Student: How does a nanobody grip a site where greasy side chains sit among charges and hydroxyls that need polar partners? That is the problem posed by Cgi121, an EKC/KEOPS complex subunit from Schizosaccharomyces pombe.

The target sequence: MILPLFPETQVHVFVYENVSNCAAIHEQLISQNPIYDYAFLDAATILYKKQVYSAIIRALEDRRDEQMKTKTIHSEVILSLSPKTEISSAFRQFSMTKKSKNIVVVKIDSKLTEEEEFERLDKLVEGNRVEFSDEELQKLIDFKVLKKNYKLDPSTLENPLASILSSIALRGYS

The starting nanobody: QVQLVESGGGLVQAGGSLRLSCAASGFTFSDYAMAWFRRAPGKEREFVAAITYSGDSTFYTDSVKGRFTISRDHAKNTVSLQMNSLRPEDTAVYYCAAGYSWDYWTPRAYDYWGQGTRVTVSA

This is the structural model for those sequences.
């Protein structure tokens, strides 16, 4: 995917279910292995495609404007999912952990086609790829986690998209 | 109440050594990456060294590689910085920090900070 405002930036998003090696992937992220240079998100925190795209757009805008808070664009995507500016909290709430079962994987600045990037990623992730779609994401979400991360009350849980997108877009302005 | 308490700072001649220690309390030490940052007069805090939550990996700024060694002791809830072959440009206040991420270099990635210990390296 190429965003209109970022014509030289190729982005790929993959979804895996039933991942058996999240603990091993997590140790590679912790040790800063460059082969694992992706944003690994816990799918239990992601309900919508637009949630992920909004975080990617926010991270790319902050990079363009020299306002990034983290060292890498993939870390900035993780931060950008959060309604707050605290980096550690965003990682605790949205990143893949050792105990994750389903993941969303984002590659920004890819030099590969989607299929080539998938072939590379599939060597790292022991799980089943599914479509990046609202239908598949809704099967993997944990609504208790979503409610906690975005502080949704019962009145907003029936239509949470606008509340979530506003939290991402307005972070740091409220 | 979370506390990080640094010790071991002081005055030392160039070429000498110091060992800094940081005692941690009030949080689950083994869940956190630990780091040392430093601030020279008139400058921003800069990254010095970090160690992963397990202790299996360490990271250093280029100017201290081969001279400084970070380590941690899970039994004592301490992190240490062995500083050898000290130079006048190592003069700074050294801060211990604890955080949960693999962005080891960014001060804002760290939740908890000590008050600092002063290191002065004379020519």
């Amino acid at each position: 995917m190429i965003l209109p405002l970022f014509p030289e930036t190729q982005v790929h998003v993959f979804v895996y279910e039933n991942v058996s090696n999240c603990a091993a992937i997590h140790e590679q992220l912790i040790s800063q292995n460059p082969i694992y240079d992706y944003a690994f998100l816990d799918a239990a925190t992601i309900l919508y495609k637009k949630q992920v795209y909004s975080a990617i757009i926010r991270a790319l805008e902050d990079r363009r404007d020299e306002q990034m808070k983290t060292k890498t664009i993939h870390s900035e995507v993780i931060l950008s999912l959060s309604p707050k500016t605290e980096i550690s909290s965003a990682f605790r709430q949205f990143s893949m952990t050792k105990k994750s079962k389903n993941i969303v994987v984002v590659k920004i600045d890819s030099k590969l086609t989607e299929e080539e990037e998938f072939e590379r990623l599939d060597k790292l992730v022991e799980g089943n790829r599914v479509e990046f779609s609202d239908e598949e994401l809704q099967k993997l979400i944990d609504f208790k986690v979503l409610k906690k991360n975005y502080k949704l009350d019962p009145s907003t849980l029936e239509n949470p998209l606008a509340s979530i997108l506003s939290s991402i877009a307005l972070r740091g302005y409220s | 109440q979370v506390q990080l308490v640094e010790s071991g700072g002081g005055l030392v001649q160039a070429g000498g050594s110091l060992r800094l220690s940081c005692a941690a309390s009030g949080f689950t030490f083994s869940d956190y990456a630990m780091a040392w940052f430093r601030r020279a007069p008139g400058k921003e805090r800069e990254f010095v060294a970090a160690i992963t939550y397990s202790g299996d990996s360490t990271f250093y700024t280029d100017s201290v590689k081969g001279r400084f060694t970070i380590s941690r002791d899970h039994a004592k809830n301490t992190v240490s910085l062995q500083m050898n072959s000290l130079r006048p440009e190592d003069t700074a206040v050294y801060y211990c920090a604890a955080g949960y991420s693999w962005d080891y270099w960014t001060p804002r990635a760290y939740d908890y900070w000590g008050q600092g210990t002063r290191v002065t390296v004379s020519a």

Tutor: It has to cover the nonpolar surface while replacing the hydrogen bonds that buried polar groups lose with water. Every structure and outcome here is a computed prediction, untested by experiment. Numbering is sequential along each chain, with no antibody scheme, and each mutant is compared with the baseline, the best design so far.

Student: What do the binder swaps Tyr32Trp in CDR1, Thr52Leu in CDR2 and Trp102Arg in CDR3 do together?

Tutor: Predicted affinity falls sharply. In the baseline, Tyr32 hydrogen-bonds to target Arg92, Thr52 rests against target Ile30, and Trp102 nestles among target His26, Leu29, Ile30, Phe91 and Ser95. The mutant cannot be placed reliably. A charge in that largely nonpolar patch is a plausible cause, but the other swaps may contribute.

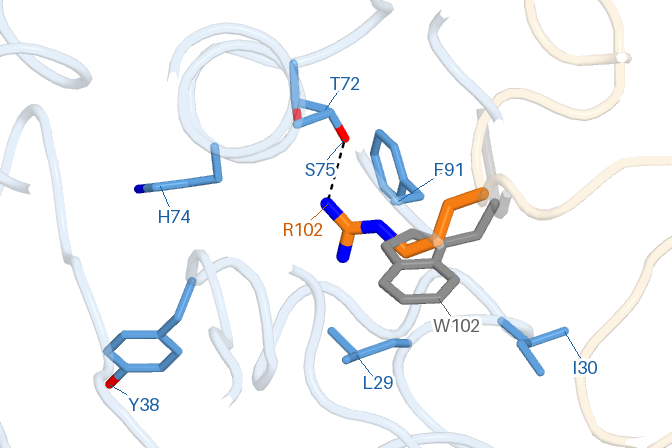
Trp102Arg near target Leu29, Ile30 and Phe91, with the old side chain gray, the new one orange and target residues blue. Dashes in these pictures mark polar contacts in a single prediction; the text counts only contacts that most of the models share.

Student: And Trp102Leu alone?

Tutor: Predicted binding is about the same, so the baseline stays. Leucine loses target His26 and Ser95 but keeps Leu29, Ile30, Phe91 and the backbone hydrogen bond to Gln32. Covering the hydrophobic core seems to matter more than having an aromatic ring.

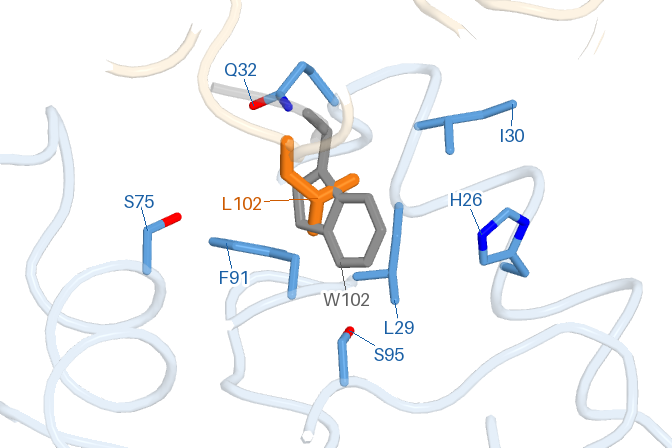
Trp102Leu among target His26, Leu29, Ile30, Phe91 and Ser95.

Student: What about Ser101Pro, next door?

Tutor: This mutant is far less likely to bind, by the model. Ser101 lies against target Phe91, whereas with proline no dependable arrangement emerges. Proline restricts the backbone and removes its amide hydrogen, which may distort CDR3.

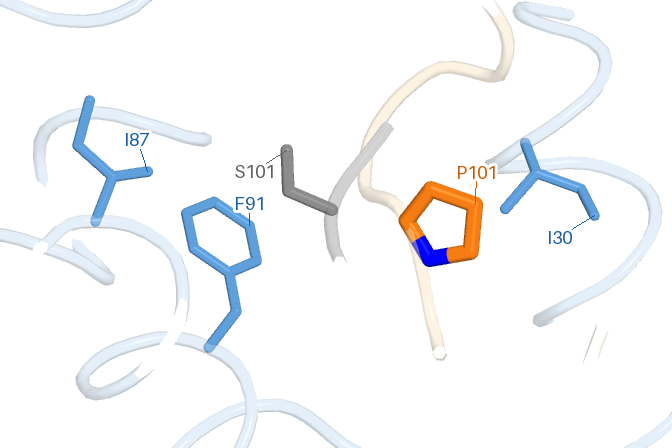
Ser101Pro beside target Ile30, Ile87 and Phe91.

Student: How does Thr106Val fare, further along CDR3?

Tutor: Predicted affinity is slightly lower. Threonine only grazes target Lys69, Thr70, Lys71 and Ile87, and valine grazes the same residues except Thr70. The swap trades a hydroxyl for a methyl, but such faint contacts do not explain the dip.

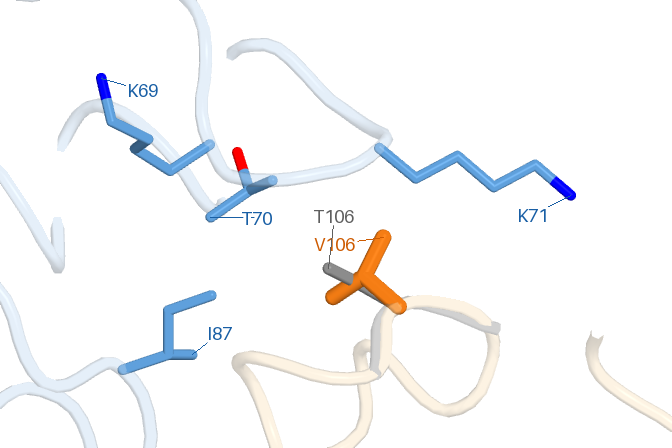
Thr106Val near target Lys69, Thr70, Lys71 and Ile87.

Student: Suppose Ser54Thr and Asp56Ser in CDR2 come with Gly99Thr, Ser101Ala and Arg108His in CDR3?

Tutor: Predicted affinity rises, and this mutant becomes the baseline. Ser56 gains a hydrogen bond to target Glu27, which may have repelled the old aspartate, and Thr99 gains one to target Ser88. Ala101 still meets target Phe91. Thr54 hardly reaches the target, and His108 gives up arginine's contact with target Lys69. Binder Tyr53 also shifts its hydrogen bonding from target Glu27 and Lys98 to His26. No single swap can take the credit.

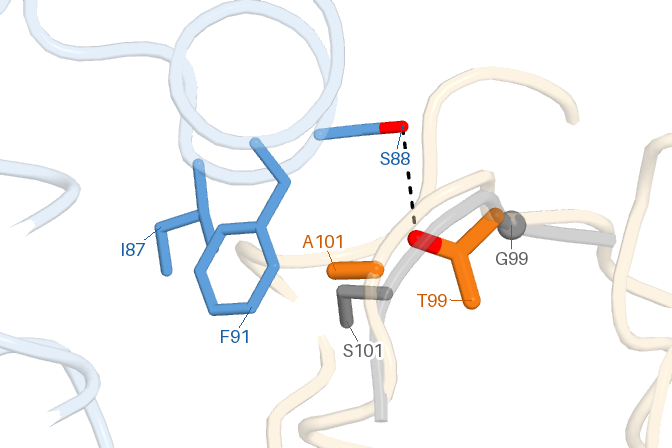
Ser101Ala and Gly99Thr with target Ile87, Ser88 and Phe91.

Student: What comes of Tyr32His with Asp111Glu, near the end of CDR3?

Tutor: The pair is predicted to strengthen binding, and both swaps carry forward. His32 preserves the hydrogen bond to target Arg92. Glu111 keeps aspartate's salt bridge to target Arg92 and hydrogen bond to Ser88, and now also presses against that serine. Its extra reach may help, though neither swap is isolated.

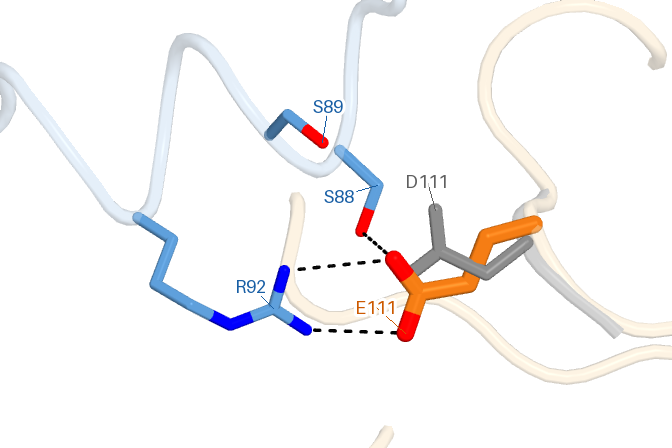
Asp111Glu beside target Ser88, Ser89 and Arg92.

Student: And Ser56Lys and Ser57Tyr in CDR2, plus His108Arg?

Tutor: Predicted affinity holds level, so none is kept. Lys56 turns a hydrogen bond with target Glu27 into a salt bridge. Tyr57 replaces serine's hydrogen bond to target Ser31 with one to Glu27 and lies against both. However, Arg108 sits near the like charge of target Lys69, and binder His32 loses its bond to target Arg92. Gains and losses may cancel.

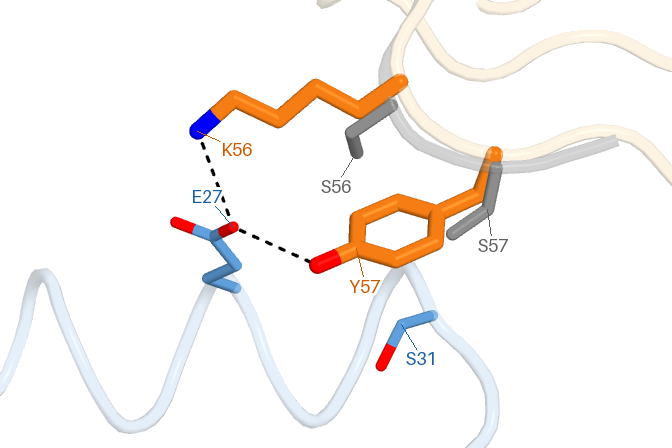
Ser57Tyr and Ser56Lys with target Glu27 and Ser31.

Student: What does His108Leu do by itself?

Tutor: It leaves predicted binding much as it is. Histidine leans on target Ile87, while leucine leans on target Lys69, apparently an even trade. The baseline keeps histidine.

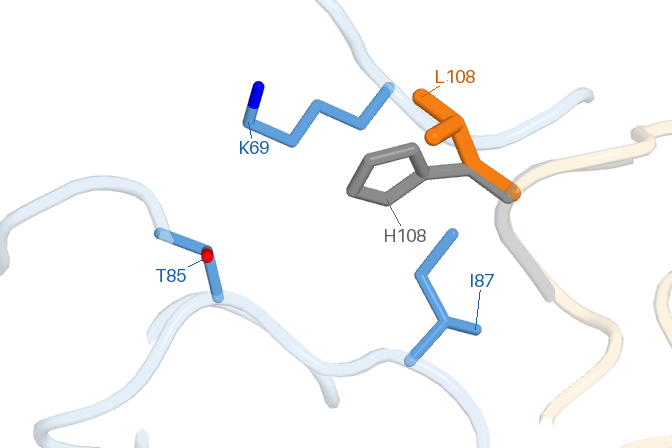
His108Leu near target Lys69, Thr85 and Ile87.

Student: How about His32Tyr, His108Asp and Glu111Asp?

Tutor: Predicted binding is weaker. Tyr32 still bonds to target Arg92, but Asp111 loses the salt bridge there, retaining only its hydrogen bond to target Ser88. Asp108 scarcely meets target Ile87. This fits a preference for glutamate at 111, although aspartate does make that bridge in the starting design, so length cannot be the whole story.

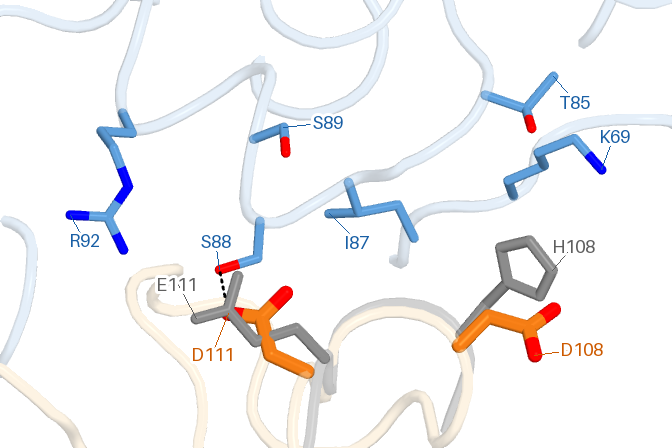
Glu111Asp and His108Asp with target Lys69, Ile87, Ser88 and Arg92.

Student: What happens with Thr52Ala and, in CDR3, Trp105Tyr?

Tutor: The model finds this mutant about as likely to bind, and the baseline stands. Alanine retains threonine's contact with target Ile30, while Tyr105 keeps target Lys71 but loses Gln32. The salt bridge to target Arg92 passes from binder Glu111 to binder Asp31, perhaps with little net effect.

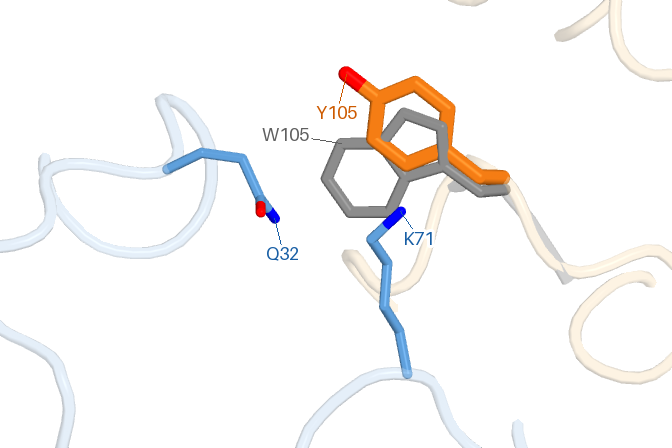
Trp105Tyr beside target Gln32 and Lys71.

Student: And Ser56Lys with the CDR3 swap Asp103Glu?

Tutor: Predicted affinity is slightly higher, making this the baseline. Asp103 touches target Thr70 and Lys71 and bonds to the Lys71 backbone. The longer glutamate keeps all that, adds hydrogen bonds to target Thr72 and Ser75, and reaches Phe91. Lys56 only brushes target Glu27, losing serine's hydrogen bond. The contacts point toward Glu103, but the swaps are not separated.

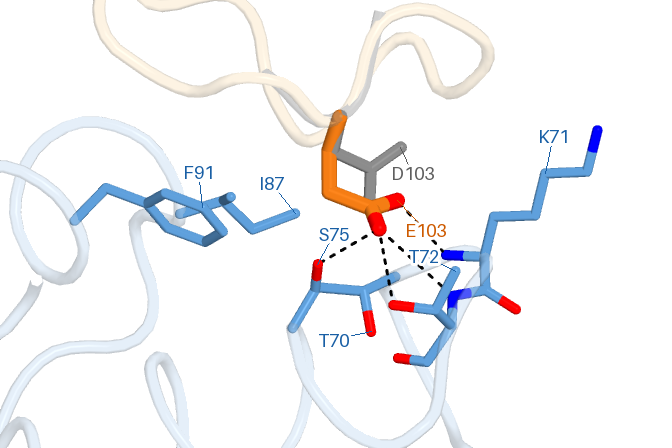
Asp103Glu among target Thr70, Lys71, Thr72, Ser75 and Phe91.

Student: What if Ser57Tyr accompanies Trp105Tyr?

Tutor: There is no real change in predicted affinity, and neither is adopted. Tyr57 keeps serine's contact with target Ser31 and adds a hydrogen bond to Glu27. Tyr105, though, merely skims target Lys71, where tryptophan rests against both Lys71 and Gln32. That loss might offset a gain in CDR2.

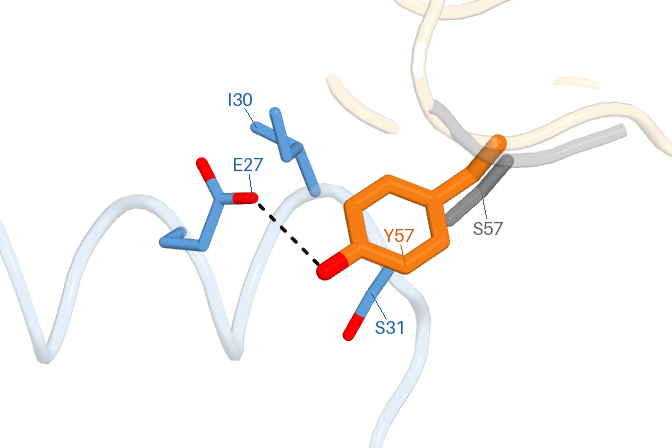
Ser57Tyr near target Glu27, Ile30 and Ser31.

Student: How do Thr52Ala and Trp105Tyr fare on this baseline?

Tutor: Predicted binding again stays about level, so the baseline is unchanged. Ala52 draws back from target Ile30 as binder Thr54 settles against it, possibly compensating. Tyr105 holds target Lys71 without Gln32.

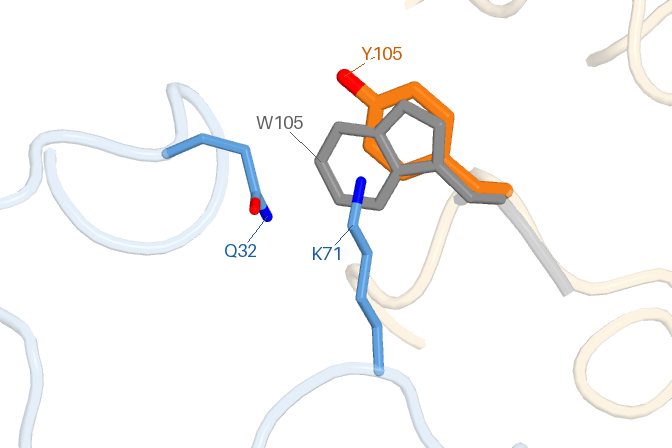
Trp105Tyr with target Gln32 and Lys71.

Student: What about a bigger ring, His108Trp?

Tutor: Predicted affinity hardly moves, and histidine stays. Either ring makes only glancing contact with target Lys69 and Ile87, suggesting that extra bulk finds little to hold here.

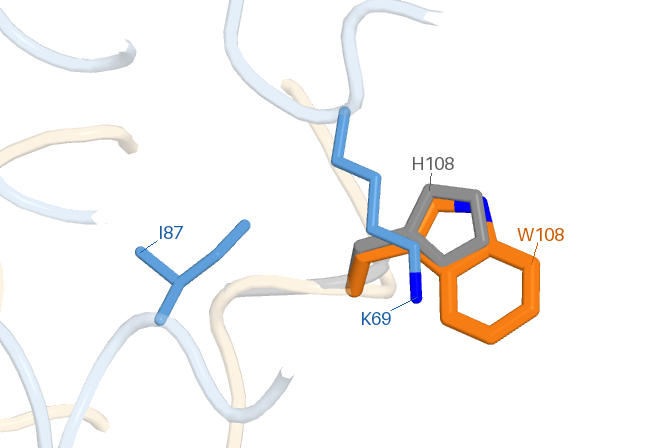
His108Trp near target Lys69 and Ile87.

Student: And Thr52Ala with Ser57Tyr?

Tutor: Predicted binding is slightly stronger, and both swaps are kept. Where Ser57 touches just target Ser31, tyrosine spreads across Glu27, Ile30 and Ser31 and hydrogen-bonds to Glu27. Ala52 largely gives up target Ile30, perhaps leaving room for the ring, though its own contribution is unresolved.

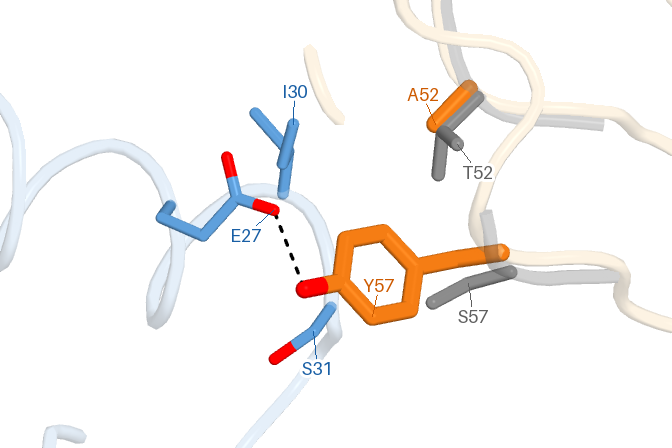
Ser57Tyr and Thr52Ala beside target Glu27, Ile30 and Ser31.

Student: Which design is best overall?

Tutor: That last mutant. Its predicted affinity is far higher than the starting design's, and its interface is modelled with confidence. It carries Tyr32His, Thr52Ala, Ser54Thr, Asp56Lys, Ser57Tyr, Gly99Thr, Ser101Ala, Asp103Glu, Arg108His and Asp111Glu.

Its sequence: QVQLVESGGGLVQAGGSLRLSCAASGFTFSDHAMAWFRRAPGKEREFVAAIAYTGKYTFYTDSVKGRFTISRDHAKNTVSLQMNSLRPEDTAVYYCAATYAWEYWTPHAYEYWGQGTRVTVSA

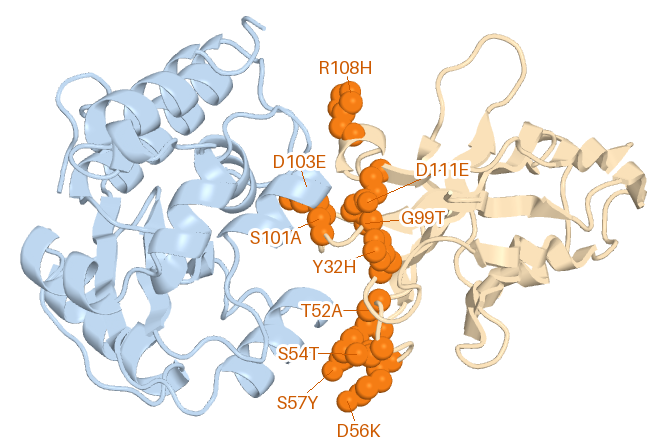
The whole final complex, with the target pale blue, the binder pale orange and side chains that differ from the start as orange spheres.

Student: So what does this target want from a binder?

Tutor: The predictions favor a hydrophobic center ringed by polar partners. Binder Tyr100, a small residue at 101, and tryptophan or leucine at 102 together cover the patch around target Leu29, Ile30 and Phe91. Glutamate at binder 103 reaches target Thr72 and Ser75, while binder Thr99, Glu111 and His32 supply partners for target Ser88 and Arg92. In CDR2, Tyr53, Tyr57 and Phe59 lay rings along the target from His26 to Gln32, and Lys56 forms a salt bridge with target Glu27 in the final model. Most of these preferences rest on combined swaps.

Binder position 108 tolerates histidine, leucine or tryptophan. The predictions argue against proline at 101, mildly against valine at 106 and, less certainly because other swaps come along, against a positive charge at 102 or aspartates at 108 and 111.